# Reshaping a minibinder against a phenylacetic acid degradation-like protein

The starting design was a helical minibinder of 92 residues, set against the strands and adjoining loops of a phenylacetic acid degradation-like protein from *Companilactobacillus*. All structures were predicted and all binding outcomes inferred from them, with nothing measured.

Target sequence, possibly a single domain: MNLLENLGIKVIEKSKKKVVLEMAIEDKHLQPYKIMHGGLNAVLAETAGSIGANLNIQDEGFAAVGVDIMTHQLNKIKDGIVIAEATPVRVGRNIQTWQAFTHKKGSAINASLSTMTLKKVKVD

Starting binder: SNNDDYSEAAQLARNFASFFQSKDPAQKELLKQAIKNQAKTYGLKKVFENLDFEKVTIKTLEKKEKEWKKKDKETGKILKEMVDFLKKYLKQ

Backbone model:
Amino acid sequence: MNLLENLGIKVIEKSKKKVVLEMAIEDKHLQPYKIMHGGLNAVLAETAGSIGANLNIQDEGFAAVGVDIMTHQLNKIKDGIVIAEATPVRVGRNIQTWQAFTHKKGSAINASLSTMTLKKVKVD
Amino acid sequence: SNNDDYSEAAQLARNFASFFQSKDPAQKELLKQAIKNQAKTYGLKKVFENLDFEKVTIKTLEKKEKEWKKKDKETGKILKEMVDFLKKYLKQ
Repeated sequence: MNLLENLGIKVIEKSKKKVVLEMAIEDKHLQPYKIMHGGLNAVLAETAGSIGANLNIQDEGFAAVGVDIMTHQLNKIKDGIVIAEATPVRVGRNIQTWQAFTHKKGSAINASLSTMTLKKVKVD
Repeated sequence: SNNDDYSEAAQLARNFASFFQSKDPAQKELLKQAIKNQAKTYGLKKVFENLDFEKVTIKTLEKKEKEWKKKDKETGKILKEMVDFLKKYLKQ
């Protein structure tokens, strides 16, 4: 069982210009004070950005791999379903920048904003 | 009825709602840049390129909706949906 399956992360939509993920919050996602661990926002953002970036790699034998991610925690989530939405900022030949928001499904309040950089690498 | 949480109009509306509700100048600057990036990705760059984020209100966005309904029907439709979502979000 990989990390995404363990966390219950589902891909709702994926394309070169948009990736949407969902994660239903369970006890395993919570800190002792019963709020979702803020680090999961970064996991969701990096997952969404990686999927989108890889869909923009046309060359066989190459993939997009993460270089960095910065996550700004905006609001806490305690329960329900977390939605992550990633869109590209720039898709270059060798470098891509993506941004992602997370929010609780049905809420007007964003939980986080992330920016990430990915680079094209040869895979064996 | 179907849930529109995933639509481009709803996403932009949530991000404007976050921008209006934020009291932190650094956070507002990040949201401003993110909104402009999303607009570019969704083909709406010209709608917001001259927008003064220091003075923007929901009335400003309503004016953009009405302006763009005359210029381009598809852009006007997205803006109408965004404004409708934003009104709901600010009332919650």

The binder's N-terminal loop rested Asp5 and Tyr6 against target Ile83. From helix 1, Arg14 formed a salt bridge with target Glu85 and a hydrogen bond with target His103. Helix 2 lay across the strands, touching target His72, Thr87 and Phe101, while Tyr89 in helix 5 met target Ala108.

Each design was made from, and compared with, the best so far, called the parent sequence. Residues belong to the binder unless marked as the target's.

## The N-terminal loop and helices 1 and 2

Asn3→Tyr, in the N-terminal loop, left predicted binding essentially unchanged and was not kept. Neither side chain touched the target steadily. Nearby, Asp5 lost its packing against target Ile83 and its hydrogen bonds to target His103 and Gly106, apparently at little cost.

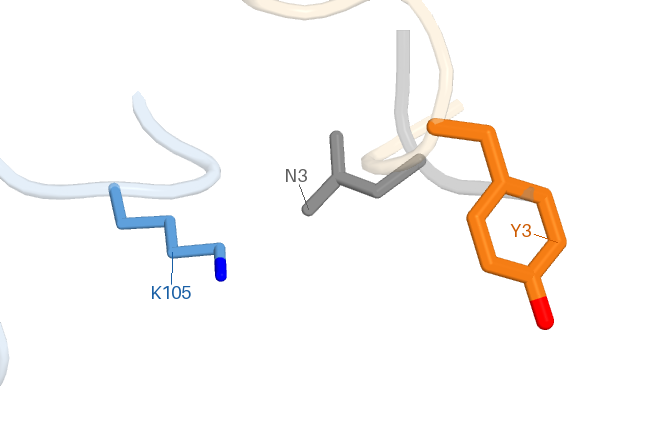
Asn3→Tyr near target Lys105, with the old side chain gray, the new one orange and the target blue. Here and below, any dashes link polar atoms that lie close in one sampled model; the text counts only contacts that most of the models share.

Gln27→Glu and Gln38→Leu, both in helix 2, improved the modelled interface and entered the parent sequence. Position 27 still rested on target Leu74. Gln38 had only grazed target Gln99 and Phe101, whereas leucine settled against target Thr87 and Phe101. A nonpolar side chain plausibly suited that methyl group and aromatic ring, although neither substitution was tested alone.

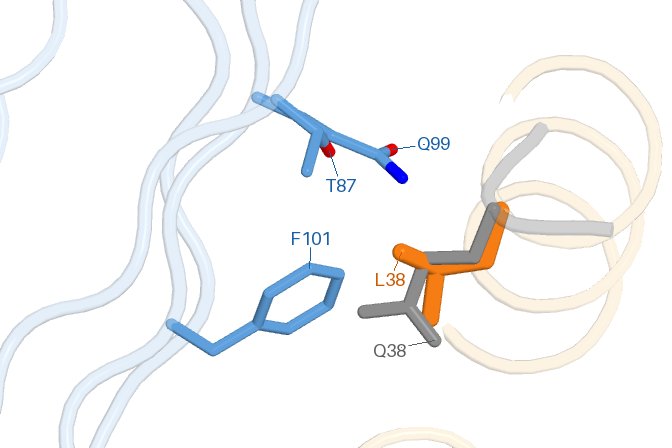
Gln38→Leu with target Thr87, Gln99 and Phe101.

Arg14→Tyr, with the reversal Leu38→Gln, sharply reduced predicted binding. The binder could no longer be placed reliably, so its new contacts were unknown. Tyrosine lacked the charge that had paired Arg14 with target Glu85, and the leucine on target Phe101 was also gone; either loss could have mattered.

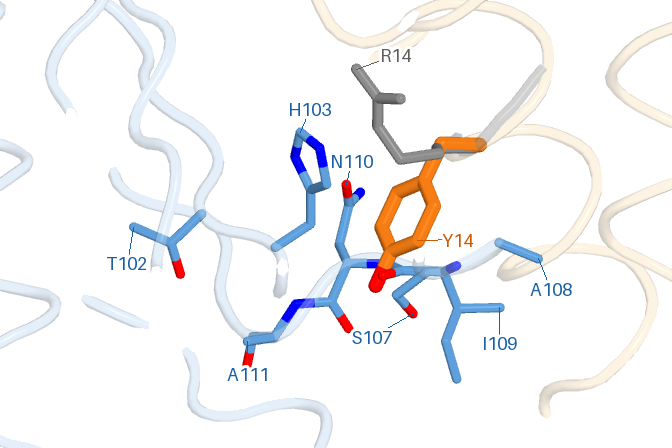
Arg14→Tyr laid onto the parent's pose, beside target His103, Ala108 and Ile109.

With Gln21→Glu in helix 1, the design was about as likely to bind, by the model, and the parent sequence stood. Amide and carboxylate alike only brushed target Ile109.

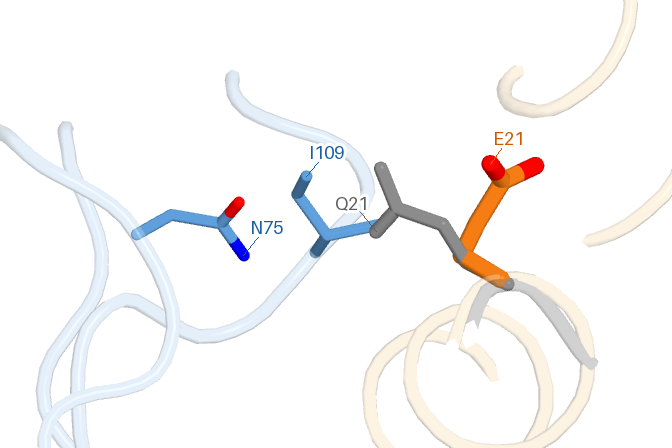
Gln21→Glu with target Asn75 and Ile109.

Ser18→Asn in helix 1 and Leu30→His in helix 2 were predicted to diminish binding greatly. Asn18 kept serine's hydrogen bond to the backbone of target Asn110 and also reached that of target Ala108. His30 lay against target His72, as leucine had, and hydrogen-bonded to it, while Asp5 lost its bond to target His103. Polar groups must shed water to meet, so the new bonds may not have repaid their cost.

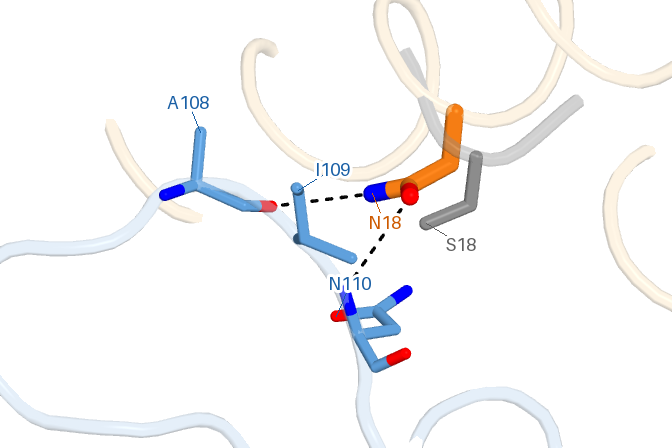
Ser18→Asn with target Ala108, Ile109 and Asn110.

Ser18→Ala made little difference to predicted binding and was not adopted. Alanine gave up the hydrogen bond to target Asn110 and made no lasting contact, suggesting that the serine hydroxyl was dispensable.

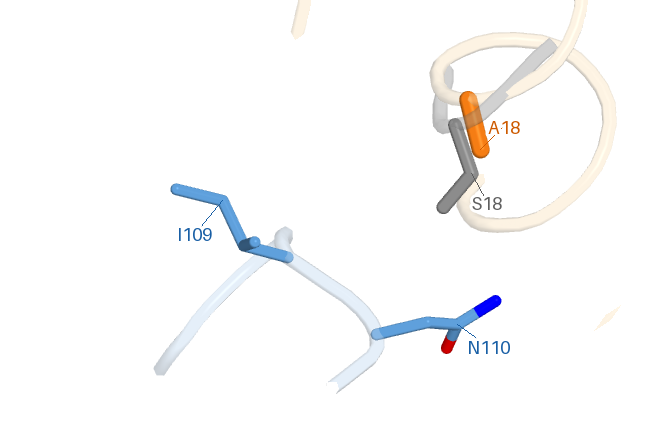
Ser18→Ala with target Ile109 and Asn110.

After Asp5→Asn and Leu30→Thr, the modelled interface deteriorated. Aspartate had engaged target Ile83, His103, Lys105 and Gly106, but neutral asparagine held none of them, perhaps for want of attraction to the lysine. Position 30 exchanged target His72 for target Leu113. Either change could have been responsible.

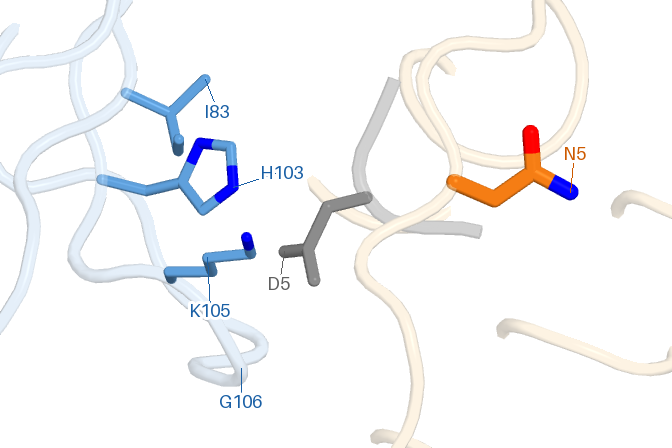
Asp5→Asn with target Ile83, His103, Lys105 and Gly106.

The design carrying Ser7→Gln and Arg14→Ile was expected to be a much weaker binder. No dependable pose emerged. Ser7, in the loop, had scarcely reached target Lys18, whereas Arg14 had engaged target Glu85, His103, Ala108 and Ile109, making the arginine's loss the likelier cause.

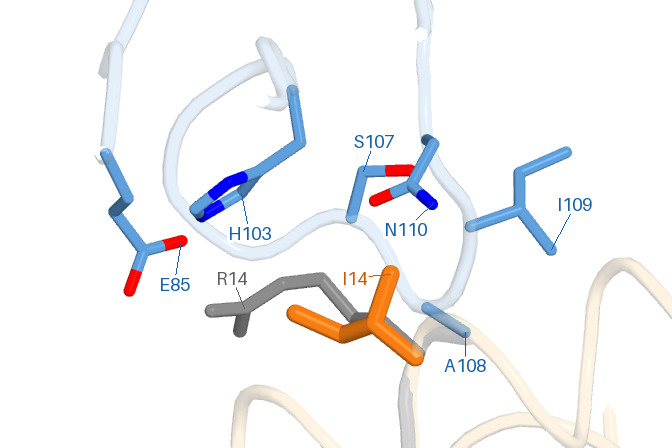
Arg14→Ile superimposed on the parent's pose, with target Glu85, His103 and Ala108.

Gln21→Arg and Thr41→Leu made the design far less likely to bind, by the model. Arg21 leaned on target Ile109. In helix 2, Leu41 packed against target Thr87 and Pro88 but lost threonine's hydrogen bond to that proline's backbone. Bonds from Tyr6 to target Glu22 and from Ala34 to target Gln99 also vanished, hinting that added bulk had disturbed the fit.

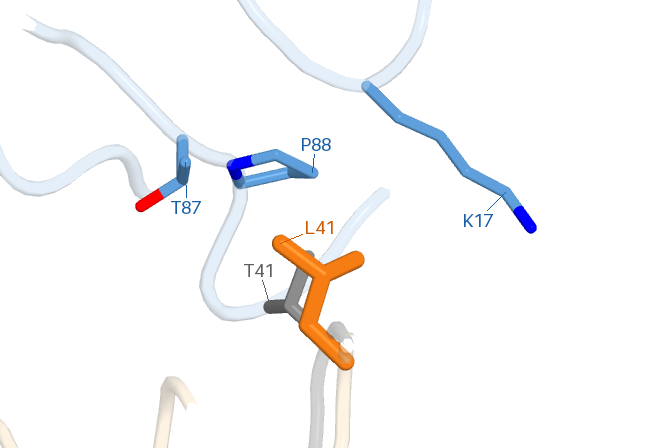
Thr41→Leu with target Lys17, Thr87 and Pro88.

Arg14→Val greatly reduced predicted binding. The pose again became uncertain, and this time the arginine substitution was isolated. Short, branched valine presumably lacked the reach and polar tip that had linked target Glu85 and His103 with the loop around target Ala108.

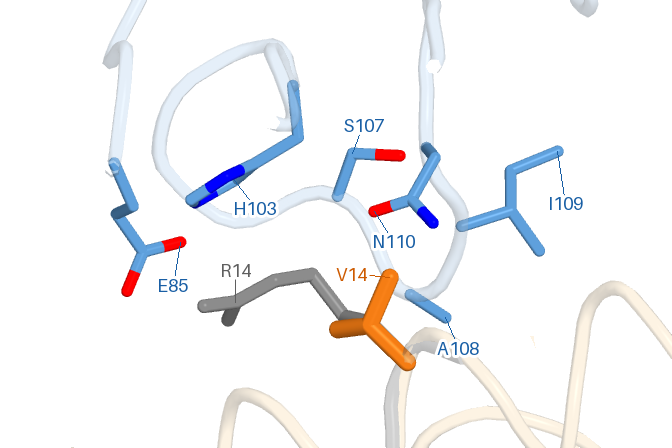
Arg14→Val overlaid on the parent's pose, with target Glu85, His103 and Ala108.

## The rim of the interface and the helices beyond it

Gln21→Glu together with Glu74→Lys left the modelled interface about as good as before, and neither was retained. Position 21 still skimmed target Ile109, and position 74, in helix 5, had no steady contact with either charge.

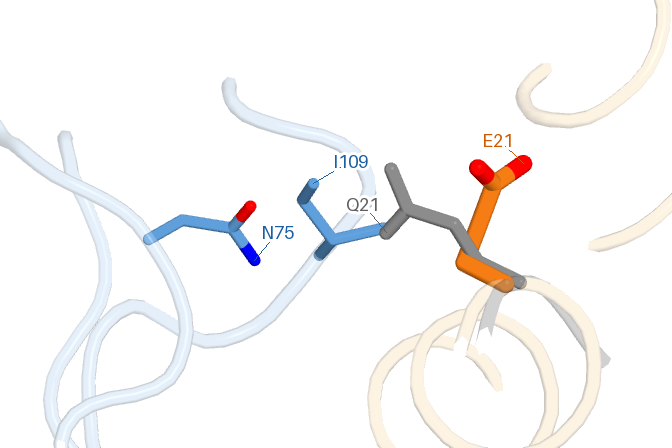
Gln21→Glu beside target Asn75 and Ile109.

Leu44→Ala, in helix 3, was predicted to boost binding and joined the parent sequence. The contacts did not explain why. Neither residue engaged the target steadily, and interactions elsewhere lapsed, including hydrogen bonds from Arg14 to target His103 and from Asn15 to target Asn110.

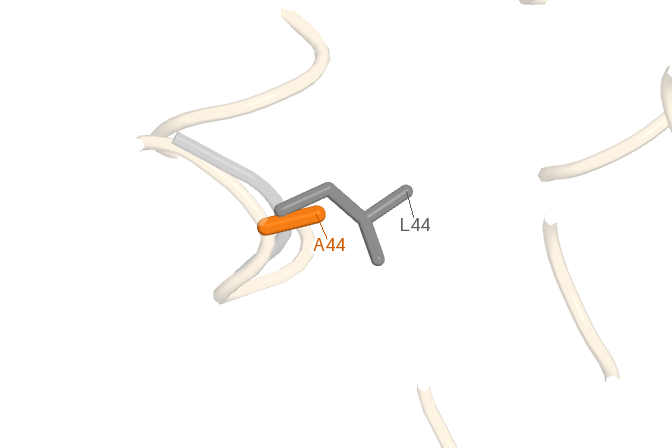
Leu44→Ala, with no target residue close enough to be drawn.

Ser1→Val and Ala17→Met improved predicted binding, and both were carried forward. Position 1 formed no stable contact before or after. In helix 1, alanine had hardly reached target Ile109, while the longer, flexible methionine packed against it. Arg14 hydrogen-bonded to target His103 and the backbone of target Ser107, and Phe85 met target Ala108. Better nonpolar coverage of this loop was a plausible reason, though methionine was never tested alone.

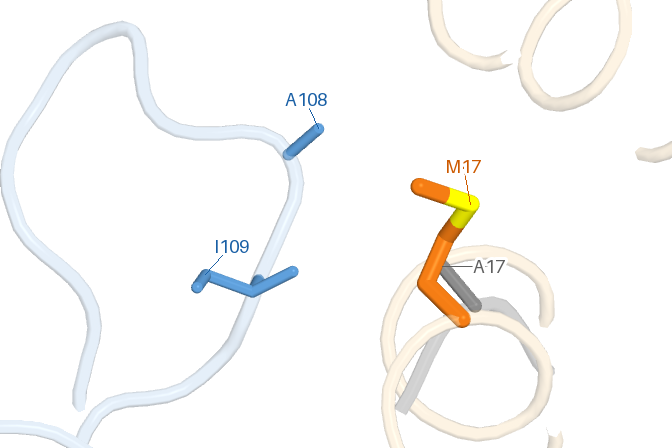
Ala17→Met with target Ala108 and Ile109.

## Around target His72, Glu85 and Ala108

With Asp5→Leu and Glu27→His, the modelled interface deteriorated severely. The binder's placement became unreliable. Leucine could not offer aspartate's side-chain hydrogen bonds, and histidine replaced a glutamate that by now hydrogen-bonded to target His72. Their separate effects remained unresolved.

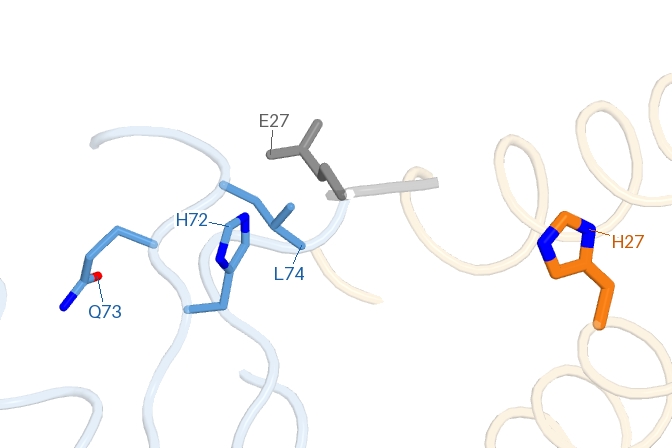
Glu27→His laid onto the parent's pose, with target His72, Gln73 and Leu74.

Tyr6→Arg plus Arg14→Met gave a design expected to bind far more weakly. No trustworthy pose was found. Tyr6 had covered target Val20 and Ile83 and hydrogen-bonded to target Glu22. Methionine preserved much of arginine's length but lacked its charged tip, a loss consistent with the other results at position 14, though the tyrosine may also have mattered.

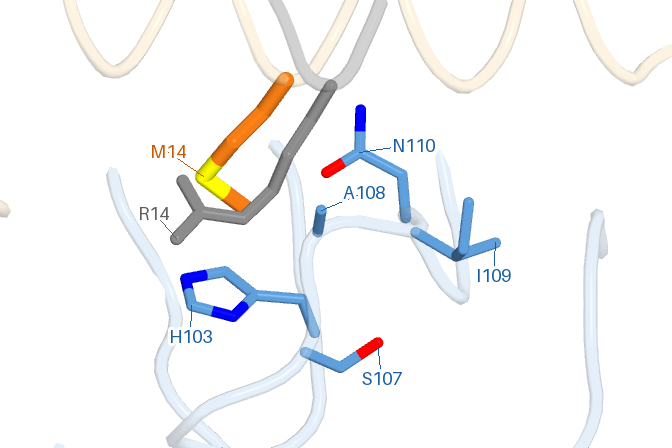
Arg14→Met with target His103, Ser107, Ala108 and Asn110.

Gln11→Asn in helix 1 and Glu27→Tyr were predicted to diminish binding markedly. The shorter asparagine still bonded to target Glu85 but no longer reached target Phe101 or Asn110. Tyr27 stayed against target His72 and Leu74 without glutamate's hydrogen bond. Lost reach, lost charge or both could have accounted for the decline.

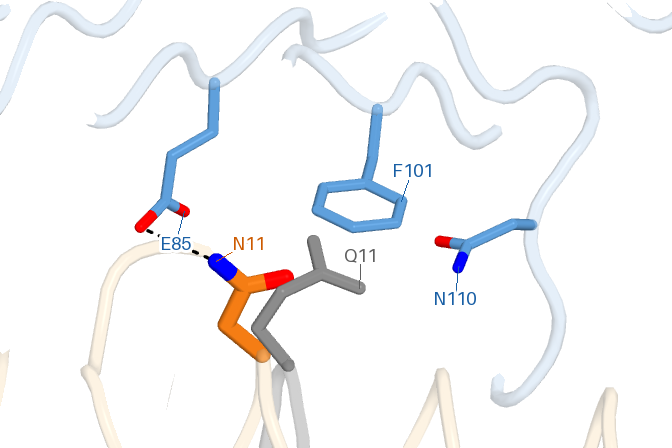
Gln11→Asn with target Glu85, Phe101 and Asn110.

After Tyr89→Phe, predicted binding stayed roughly level, and the parent sequence kept its tyrosine. Both rings rested on target Ala108, so the hydroxyl seemed to add little. Arg14's hydrogen bonds and Phe85's contact lapsed without evident penalty.

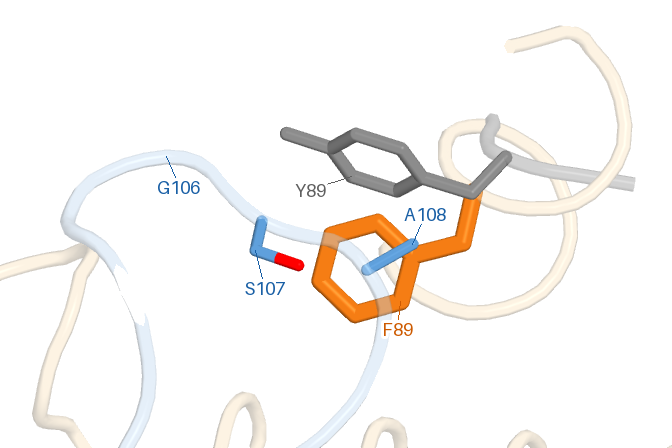
Tyr89→Phe with target Gly106, Ser107 and Ala108.

## The interface as a whole

The best design combined Ser1→Val, Ala17→Met, Gln27→Glu, Gln38→Leu and Leu44→Ala. Its interface was modelled with confidence, and it was expected to be a far stronger binder than the starting design.

Final binder: VNNDDYSEAAQLARNFMSFFQSKDPAEKELLKQAIKNLAKTYGAKKVFENLDFEKVTIKTLEKKEKEWKKKDKETGKILKEMVDFLKKYLKQ

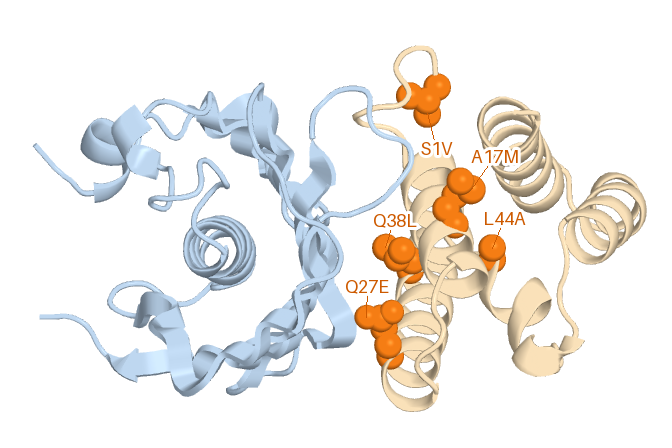
The final complex, with the target pale blue, the binder pale orange and side chains that differ from the start as orange spheres.

The predictions most clearly favored arginine at position 14, lying along target His103 and the neighboring loop. Every design that replaced it lost a reliable pose. No single bond explained this: the salt bridge to target Glu85 was absent from the final model, and the hydrogen bonds came and went.

On the less certain evidence of paired substitutions, the predictions favored nonpolar side chains at positions 38 and 17, facing target Phe101 and Ile109 respectively. They also favored acidic Asp5 and Glu27 near the target's histidines, aromatic Tyr6, the long amide of Gln11, nonpolar Leu30 and the hydroxyl of Thr41. Alanine was preferred at position 44 for no visible reason, while positions 3, 18, 21, 74 and 89 each tolerated a substitution without gain. By the model, the changes to avoid were removing Arg14, stripping charge or reach from the polar residues that met the target's strands, and trading an existing fit merely for extra bulk or hydrogen bonds.